Designing a minibinder against a Curtobacterium holo-ACP synthase

A histidine, with a ring that can both pack and hydrogen bond, sits on a helix of our target, followed by greasy side chains and then a cluster of acidic ones. The protein is holo-[acyl-carrier-protein] synthase from an unclassified Curtobacterium.

Here is the target: MSPRIRVGTDMIAVQTVAASIDRFGDRYLDRILSPRERLQCHDEPHRVAARFAGKEAVVKLLRPAPDEPVLPHDVEILSLPSGAPVVRLHHAARDRSVRERLQSVSVSLTHEGGFAAATAVSVIRGKEHQPMSTIIREVLERHGHLSVPVAQVLDTDDLYQVGLTSHATITVMLAVEEECDIEFPDEALTRSTFATIASIEAVVRAQAVAA

And here is our starting minibinder: SNVYEDLKKLIREVIDVIDKFLEEAEGADDSEEIRSLKANYKVLKMYALHFLRMPTPQNAEEESKKFKRTILKILRMLDFPPEFVKEIKALLAQ

Backbone model:
Amino acid sequence: MSPRIRVGTDMIAVQTVAASIDRFGDRYLDRILSPRERLQCHDEPHRVAARFAGKEAVVKLLRPAPDEPVLPHDVEILSLPSGAPVVRLHHAARDRSVRERLQSVSVSLTHEGGFAAATAVSVIRGKEHQPMSTIIREVLERHGHLSVPVAQVLDTDDLYQVGLTSHATITVMLAVEEECDIEFPDEALTRSTFATIASIEAVVRAQAVAA
Amino acid sequence: SNVYEDLKKLIREVIDVIDKFLEEAEGADDSEEIRSLKANYKVLKMYALHFLRMPTPQNAEEESKKFKRTILKILRMLDFPPEFVKEIKALLAQ
């Protein structure tokens, strides 16, 4: 199974950052940068702009939920002694990265011609590190609208007998494809496939091997 | 034309076909089979409306493929008259 890669990019004019520093000074810098970041930037506009672009690229990569925003300080970009950038995620950013199953986030920063640009990359860890039945059970809990808690459902129990409707099956099918990073083949898009946790799992395992 | 504007036009055309067939079903006798069919049309319409109401996508071409695949999957999972399926597939193929 090939890992999924997620990318975020951003670019900003250094002059825009310089103007903000000139106008707002410490207020602007402290809003965007941690004390450690600010120390490393020496308040130089091109260094600040690179960090800003890096933070924006990481936020785009994280795709935060509207009710759990990621703040600039939640994404800390520091330079190692070698000069290489390293990303530290805090609070909402760290929580989001865990929920999105992101491995470490890498960033590349550059500036030239009056612009600063950044590319952030991370690998989405596949669900192969979780029991497949656990993933399917989580989907059913969120989307199945069953008449009993999913914890009480055996892998061989008839899901339609415990409240799975044809319409909820559509939502479950789509969520399983997303969470397991597979696509149900046309011949598996049948009512019988979704009759039990075991039958869903069997198709998902077959698609993961065939990929 | 713009890929995103083309997608919105396609979604609206799909909704128009759904509404045509739903109106025909509402004019028929109120059997359990007809009630189930009307519910299936409404579910498919709900998903089409969801795509129409979403914010401007970052990748309109990929969103278009996602819309088409979603509609086709629902057509396989729920029962629809062959004529309806044929009309929808024709729209998605253009």
């Amino acid at each position: 199974m090939s890992p999924r890669i997620r990318v975020g990019t951003d670019m900003i004019a250094v002059q825009t950052v310089a103007a903000s520093i000139d106008r707002f000074g410490d207020r602007y810098l402290d809003r965007i940068l941690s004390p450690r970041e600010r120390l490393q930037c020496h308040d130089e506009p091109h260094r600040v702009a690179a960090r800003f672009a890096g933070k924006e690229a990481v936020v785009k990569l994280l795709r935060p939920a509207p009710d759990e925003p990621v703040l600039p300080h939640d994404v800390e970009i520091l330079s190692l002694p070698s000069g290489a950038p390293v990303v530290r995620l805090h609070h909402a950013a760290r929580d989001r990265s865990v929920r999105e199953r992101l491995q470490s986030v890498s960033v590349s920063l550059t500036h030239e011609g009056g612009f600063a640009a950044a590319t952030a990359v991370s690998v989405i860890r596949g669900k192969e590190h979780q029991p497949m039945s656990t993933i399917i059970r989580e989907v059913l809990e969120r989307h199945g609208h069953l008449s009993v808690p999913v914890a009480q459902v055996l892998d061989t129990d008839d899901l339609y007998q415990v409240g799975l409707t044809s319409h909820a099956t559509i939502t479950v099918m789509l969520a399983v494809e997303e969470e397991c990073d597979i696509e149900f083949p046309d011949e598996a898009l049948t009512r019988s496939t979704f009759a039990t946790i075991a039958s869903i799992e069997a198709v998902v395992r077959a698609q993961a091997v065939a990929a | 034309s713009n890929v995103y504007e083309d997608l919105k036009k396609l979604i609206r055309e799909v909704i128009d076909v759904i509404d045509k067939f739903l109106e025909e079903a509402e004019g028929a006798d109120d059997s359990e089979e007809i009630r189930s069919l009307k519910a299936n049309y409404k579910v498919l319409k709900m998903y089409a409306l969801h795509f129409l109401r979403m914010p401007t996508p970052q990748n309109a071409e990929e969103e278009s493929k996602k819309f088409k695949r979603t509609i086709l999957k629902i057509l396989r999972m729920l029962d629809f008259p062959p004529e309806f399926v044929k009309e929808i597939k024709a729209l998605l193929a253009q």

All the structures here are computed, and every verdict on binding comes from a prediction of the interface, not from a measurement.

The binder presents its second and third helices to the target's His167, Ile170 and their neighbours. Each trial mutates the best design so far, which we call the reference, and is compared with it.

We begin with lysine 73 to leucine, in the binder's third helix. The lysine lies against the target's Met173 and Leu189 and forms salt bridges with Glu177 and Glu183. The variant is expected to be a much weaker binder. Leucine keeps the greasy contacts and adds Leu174, but cannot pair with the glutamates. Binder Arg69 picks up Glu177, apparently without making good the loss.

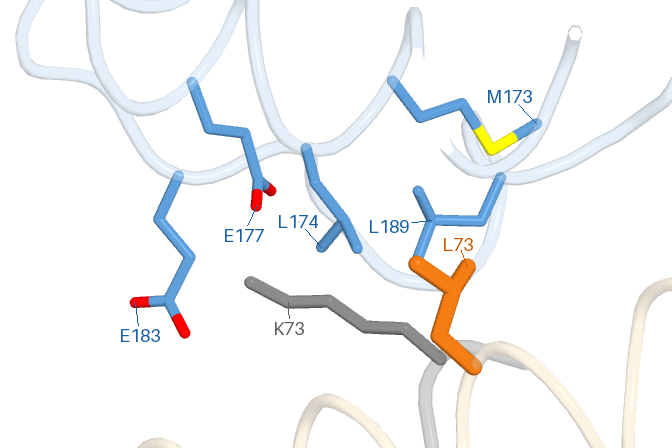
Lysine 73 to leucine near target Met173, Glu177 and Glu183, with the old side chain gray, the new one orange and target residues blue. Throughout, dashed lines are the polar contacts of just the one model drawn; the discussion ignores those that don't recur across predictions.

The next trial combines alanine 39 to histidine, arginine 76 to leucine and leucine 78 to phenylalanine. The alanine grazes target His167, the arginine pairs with Asp186, and the leucine rests on Ser166, His167 and Ile170. We expect a far weaker binder. No reliable pose emerges, so lost charge and added bulk both remain suspects.

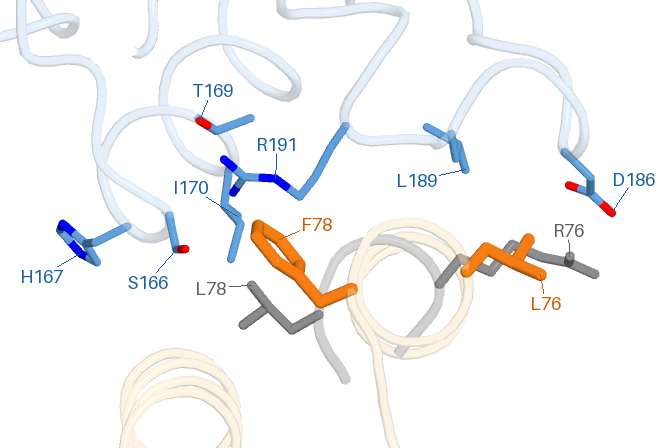
Leucine 78 to phenylalanine and arginine 76 to leucine, near target His167, Ile170 and Asp186.

Now take arginine 69 to phenylalanine, in the third helix, where the arginine only brushes target Glu183. Predicted binding is much weaker. The ring brushes the same glutamate, so the contacts explain little; perhaps positive charge helps near this acidic patch even without a close pairing.

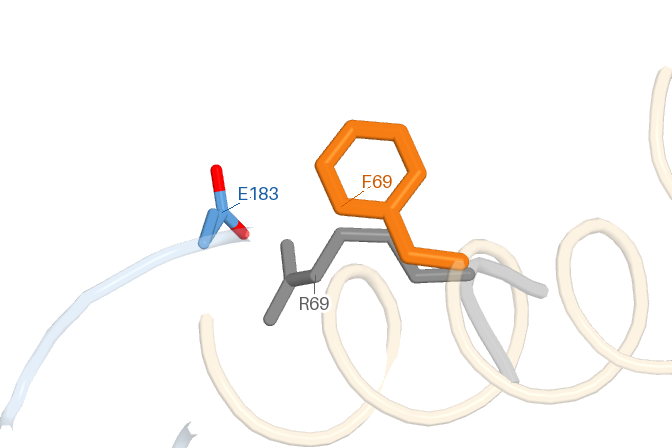
Arginine 69 to phenylalanine beside target Glu183.

We then try lysine 73 to asparagine, replacing the partner of target Glu177 and Glu183. This is expected to be a far weaker binder, and it cannot be placed with confidence. Asparagine is polar but short and neutral, so it probably supplies neither lysine's reach nor its charge pairing.

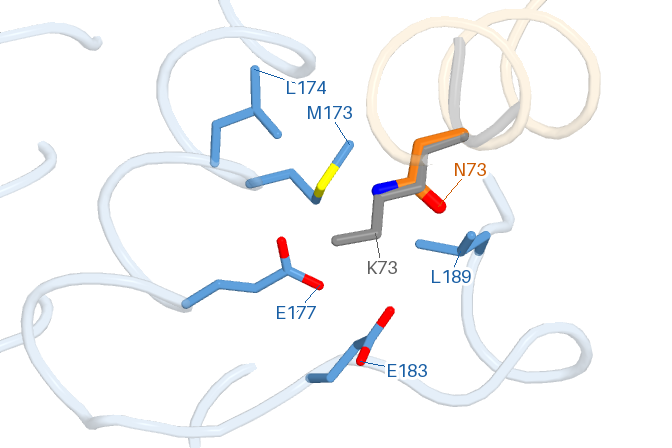
Lysine 73 to asparagine, laid onto the reference pose near target Met173, Glu177 and Glu183.

Next come alanine 39 to valine, valine 43 to isoleucine and leucine 78 to valine. All the original residues touch target His167, the alanine only faintly, and the leucine also covers Ile170. The expectation is a much weaker binder. Without a dependable pose, we cannot tell which mutation upsets the fit.

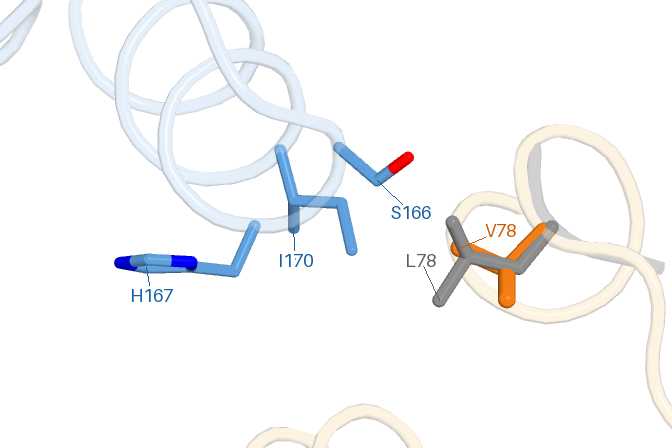
Leucine 78 to valine near target Ser166, His167 and Ile170.

Consider arginine 69 to leucine, isoleucine 74 to alanine and methionine 77 to tyrosine. The arginine skims target Glu183, the other two press on Ile170, and the methionine extends to Leu189, Thr190 and Phe194. Together they are expected to make a far weaker binder. The pose is uncertain, though a cavity, crowding or the lost charge could each contribute.

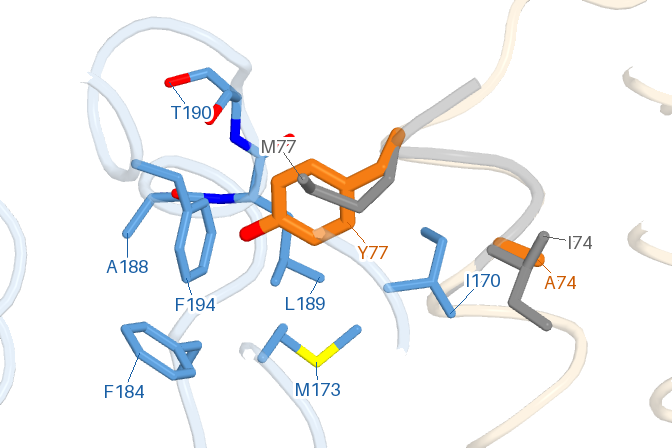
Methionine 77 to tyrosine and isoleucine 74 to alanine, laid onto the reference pose near target Ile170, Leu189 and Phe194.

We move to proline 55 to alanine, in the loop between the binder's second and third helices. The proline makes no lasting contact with the target. This variant is expected to be a stronger binder, and it becomes the reference. Alanine hardly touches target Lys60, but binder Thr56 now leans on that lysine and Arg53 pairs with target Glu56, while Met77 leaves Thr190. Removing proline's rigid ring may let the loop settle against the target.

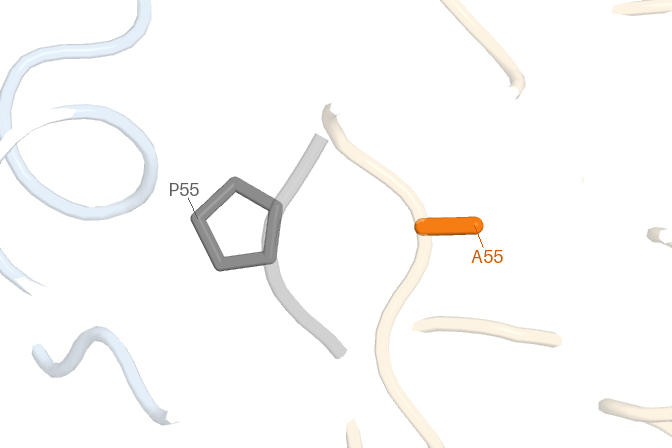
Proline 55 to alanine, with the old binder laid onto the new pose and no target residue near enough to draw.

On that background we try tyrosine 47 to glutamate, threonine 70 to serine and lysine 73 to arginine. The tyrosine lies on target Pro66, Ile170 and Leu174 and hydrogen bonds to Thr171; the threonine touches Leu174; the lysine holds its glutamates. A much weaker binder is expected, with no trustworthy pose. Putting an acid on that greasy surface could be costly, so we cannot judge the arginine separately.

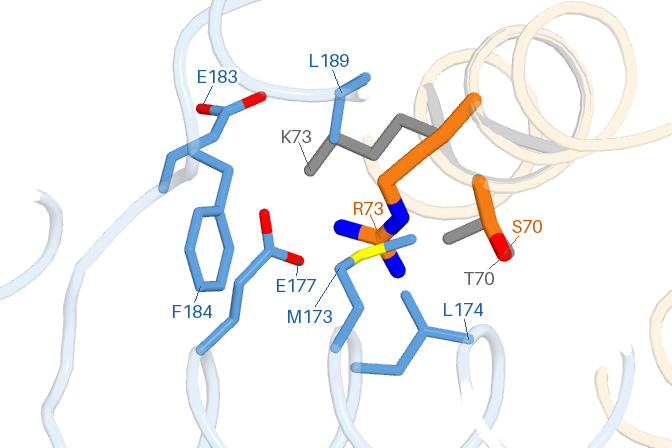
Lysine 73 to arginine and threonine 70 to serine, laid onto the reference pose near target Leu174, Glu177 and Glu183.

The following trial joins arginine 53 to asparagine, glutamine 58 to threonine and lysine 73 to histidine. The arginine pairs with target Glu56, the glutamine hydrogen bonds to Thr9, and the lysine bridges Glu177 and Glu183. Predicted binding falls sharply, and the placement is unreliable. Shorter, largely neutral side chains plausibly give up these polar links.

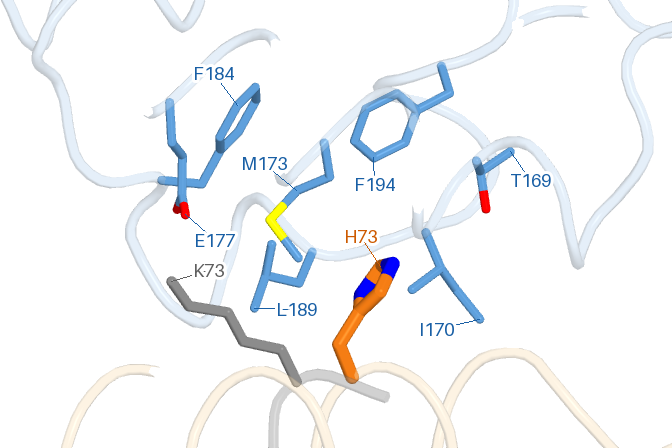
Lysine 73 to histidine near target Met173, Glu177 and Leu189.

What about alanine 39 to glycine? In the second helix, this alanine just reaches target His167. We expect an equally strong binder, and the reference stays. Glycine remains at the histidine's fringe, and binder Arg53 adds contact with target Val59. The methyl group seems to contribute little.

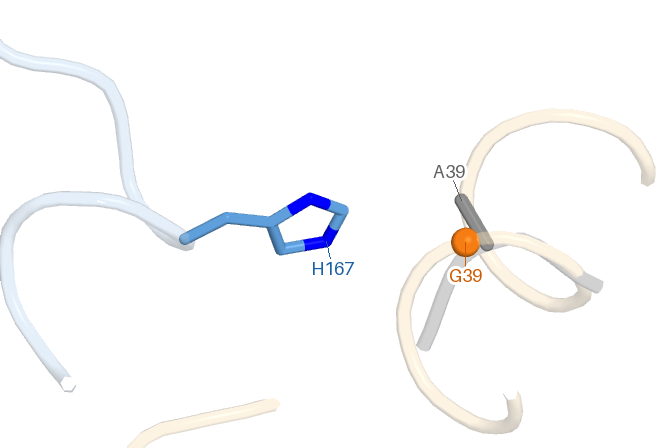
Alanine 39 to glycine beside target His167.

Now we make lysine 73 to tyrosine, again replacing the link to target Glu177 and Glu183. It is expected to be a weaker binder. The tyrosine turns toward Ile170, Leu189, Thr190 and Phe194 and hydrogen bonds to Thr169, while binder Arg76 loses its packing on Asp186 and Leu189, and Met77 leaves Ile170. The new contacts may soften the loss of the salt bridges, but they seem to come at the neighbours' expense.

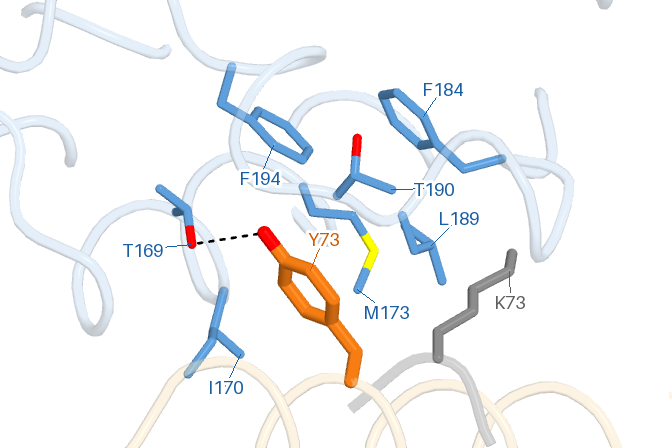
Lysine 73 to tyrosine among target Thr169, Ile170, Leu189 and Phe194.

Glutamate 63 to glycine alters a third-helix residue with no persistent target contact. Expected binding is about the same, so we leave the reference alone. Glycine finds no partner either, which suggests this side chain matters little to the interface.

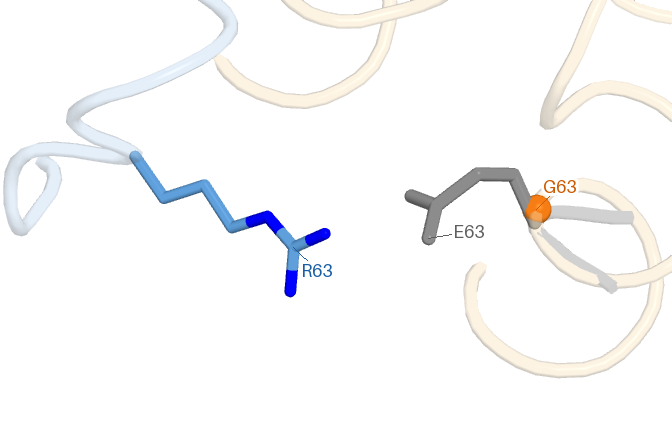
Binder glutamate 63 to glycine, with target Arg63.

Then we combine histidine 50 to arginine, lysine 73 to tyrosine and leucine 78 to tyrosine. The histidine rests on target Pro66, the lysine on the acidic pair, and the leucine on Ser166, His167 and Ile170. This is expected to be a far weaker binder, and no convincing pose appears. Tyrosine 73 alone costs less, so the other mutations probably add harm.

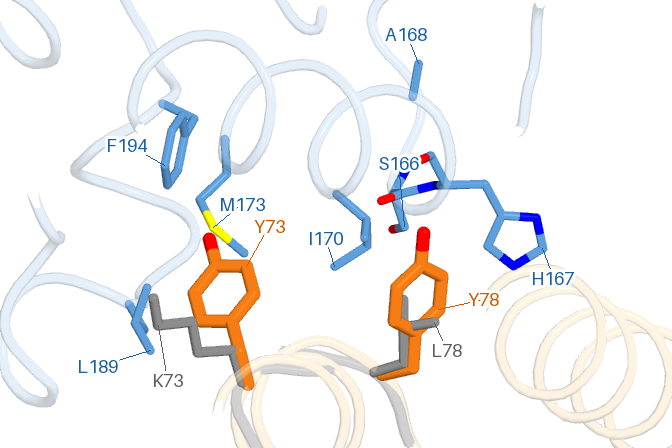
Lysine 73 to tyrosine and leucine 78 to tyrosine, laid onto the reference pose near target His167, Ile170 and Leu189.

Another set is valine 43 to isoleucine, arginine 53 to lysine and lysine 73 to tyrosine. The originals meet target His167, Glu56 and the Glu177 and Glu183 pair, respectively. Here we expect a weaker binder. Ile43 and Lys53 preserve their predecessors' contacts, Tyr73 again turns toward Thr169, and binder Asn40 loses its hydrogen bond to His167. The result resembles tyrosine alone, making it the likely cause.

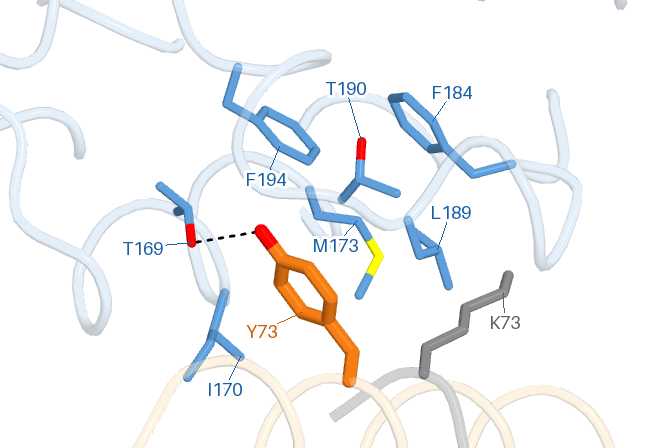
Lysine 73 to tyrosine near target Thr169, Ile170 and Phe194.

Now take asparagine 40 to histidine, valine 43 to phenylalanine and glutamate 63 to leucine. The asparagine hydrogen bonds to target His167, the valine sits against it, and the glutamate has no regular partner. The result is expected to be a stronger binder, and we adopt it as the reference. His40 keeps the hydrogen bond and adds packing on His167, while Phe43 covers both His167 and Ile170. Binder Tyr47 gives up Ile170, Leu78 leaves Ser166, and Leu63 stays out of contact. Fuller enclosure of the histidine is a plausible explanation, although no mutation here is tested alone.

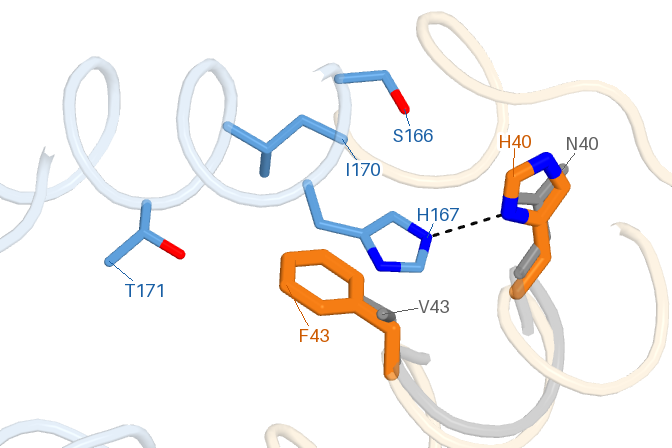
Valine 43 to phenylalanine and asparagine 40 to histidine around target His167 and Ile170.

We also try lysine 38 to isoleucine, at a second-helix position with no sustained target contact. The variant is expected to be a comparable binder, and the reference stands. Isoleucine is likewise out of contact, presumably why little changes.

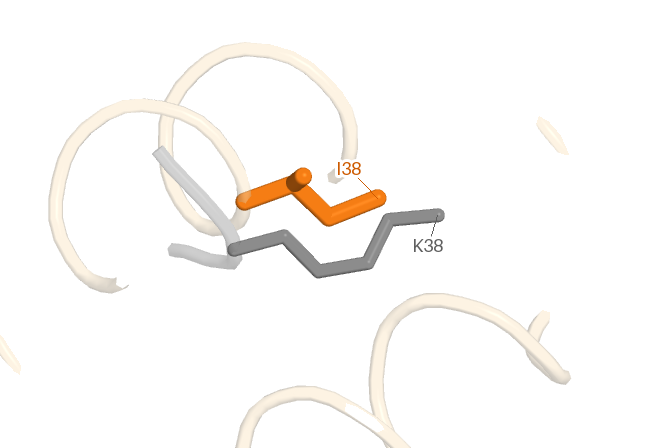
Lysine 38 to isoleucine, with no target residue near enough to draw.

The best design therefore carries proline 55 to alanine, asparagine 40 to histidine, valine 43 to phenylalanine and glutamate 63 to leucine. It is expected to be a much stronger binder than the start, with a confidently modelled interface.

Its sequence is: SNVYEDLKKLIREVIDVIDKFLEEAEGADDSEEIRSLKAHYKFLKMYALHFLRMATPQNAEELSKKFKRTILKILRMLDFPPEFVKEIKALLAQ

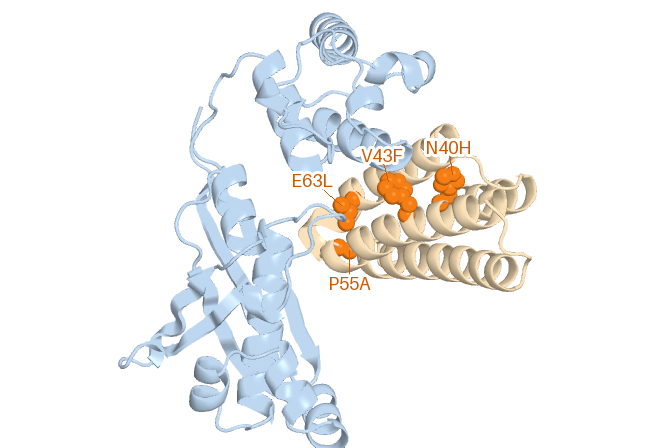
The final complex, with the target pale blue, the binder pale orange and side chains that differ from the start as orange spheres.

So what does this target want? The predictions favor rings around its His167: histidine at binder position 40 together with phenylalanine at 43. Over the target's Ile170 and Leu174, they favor keeping the binder's Tyr47, Ile74, Met77 and Leu78, though these are only varied in combinations. For the acidic patch, they favor lysine at 73, reaching across Met173 to Glu177 and Glu183, and arginine at 69, with Arg76 retained beside Asp186. At the other edge, they favor alanine over proline at 55, with binder Arg53 facing target Glu56. Positions 38 and 63 look tolerant, and 39 accepts glycine. The clearest thing to avoid is trading the positive charge at 69 or 73 for a neutral side chain, even one that finds new contacts.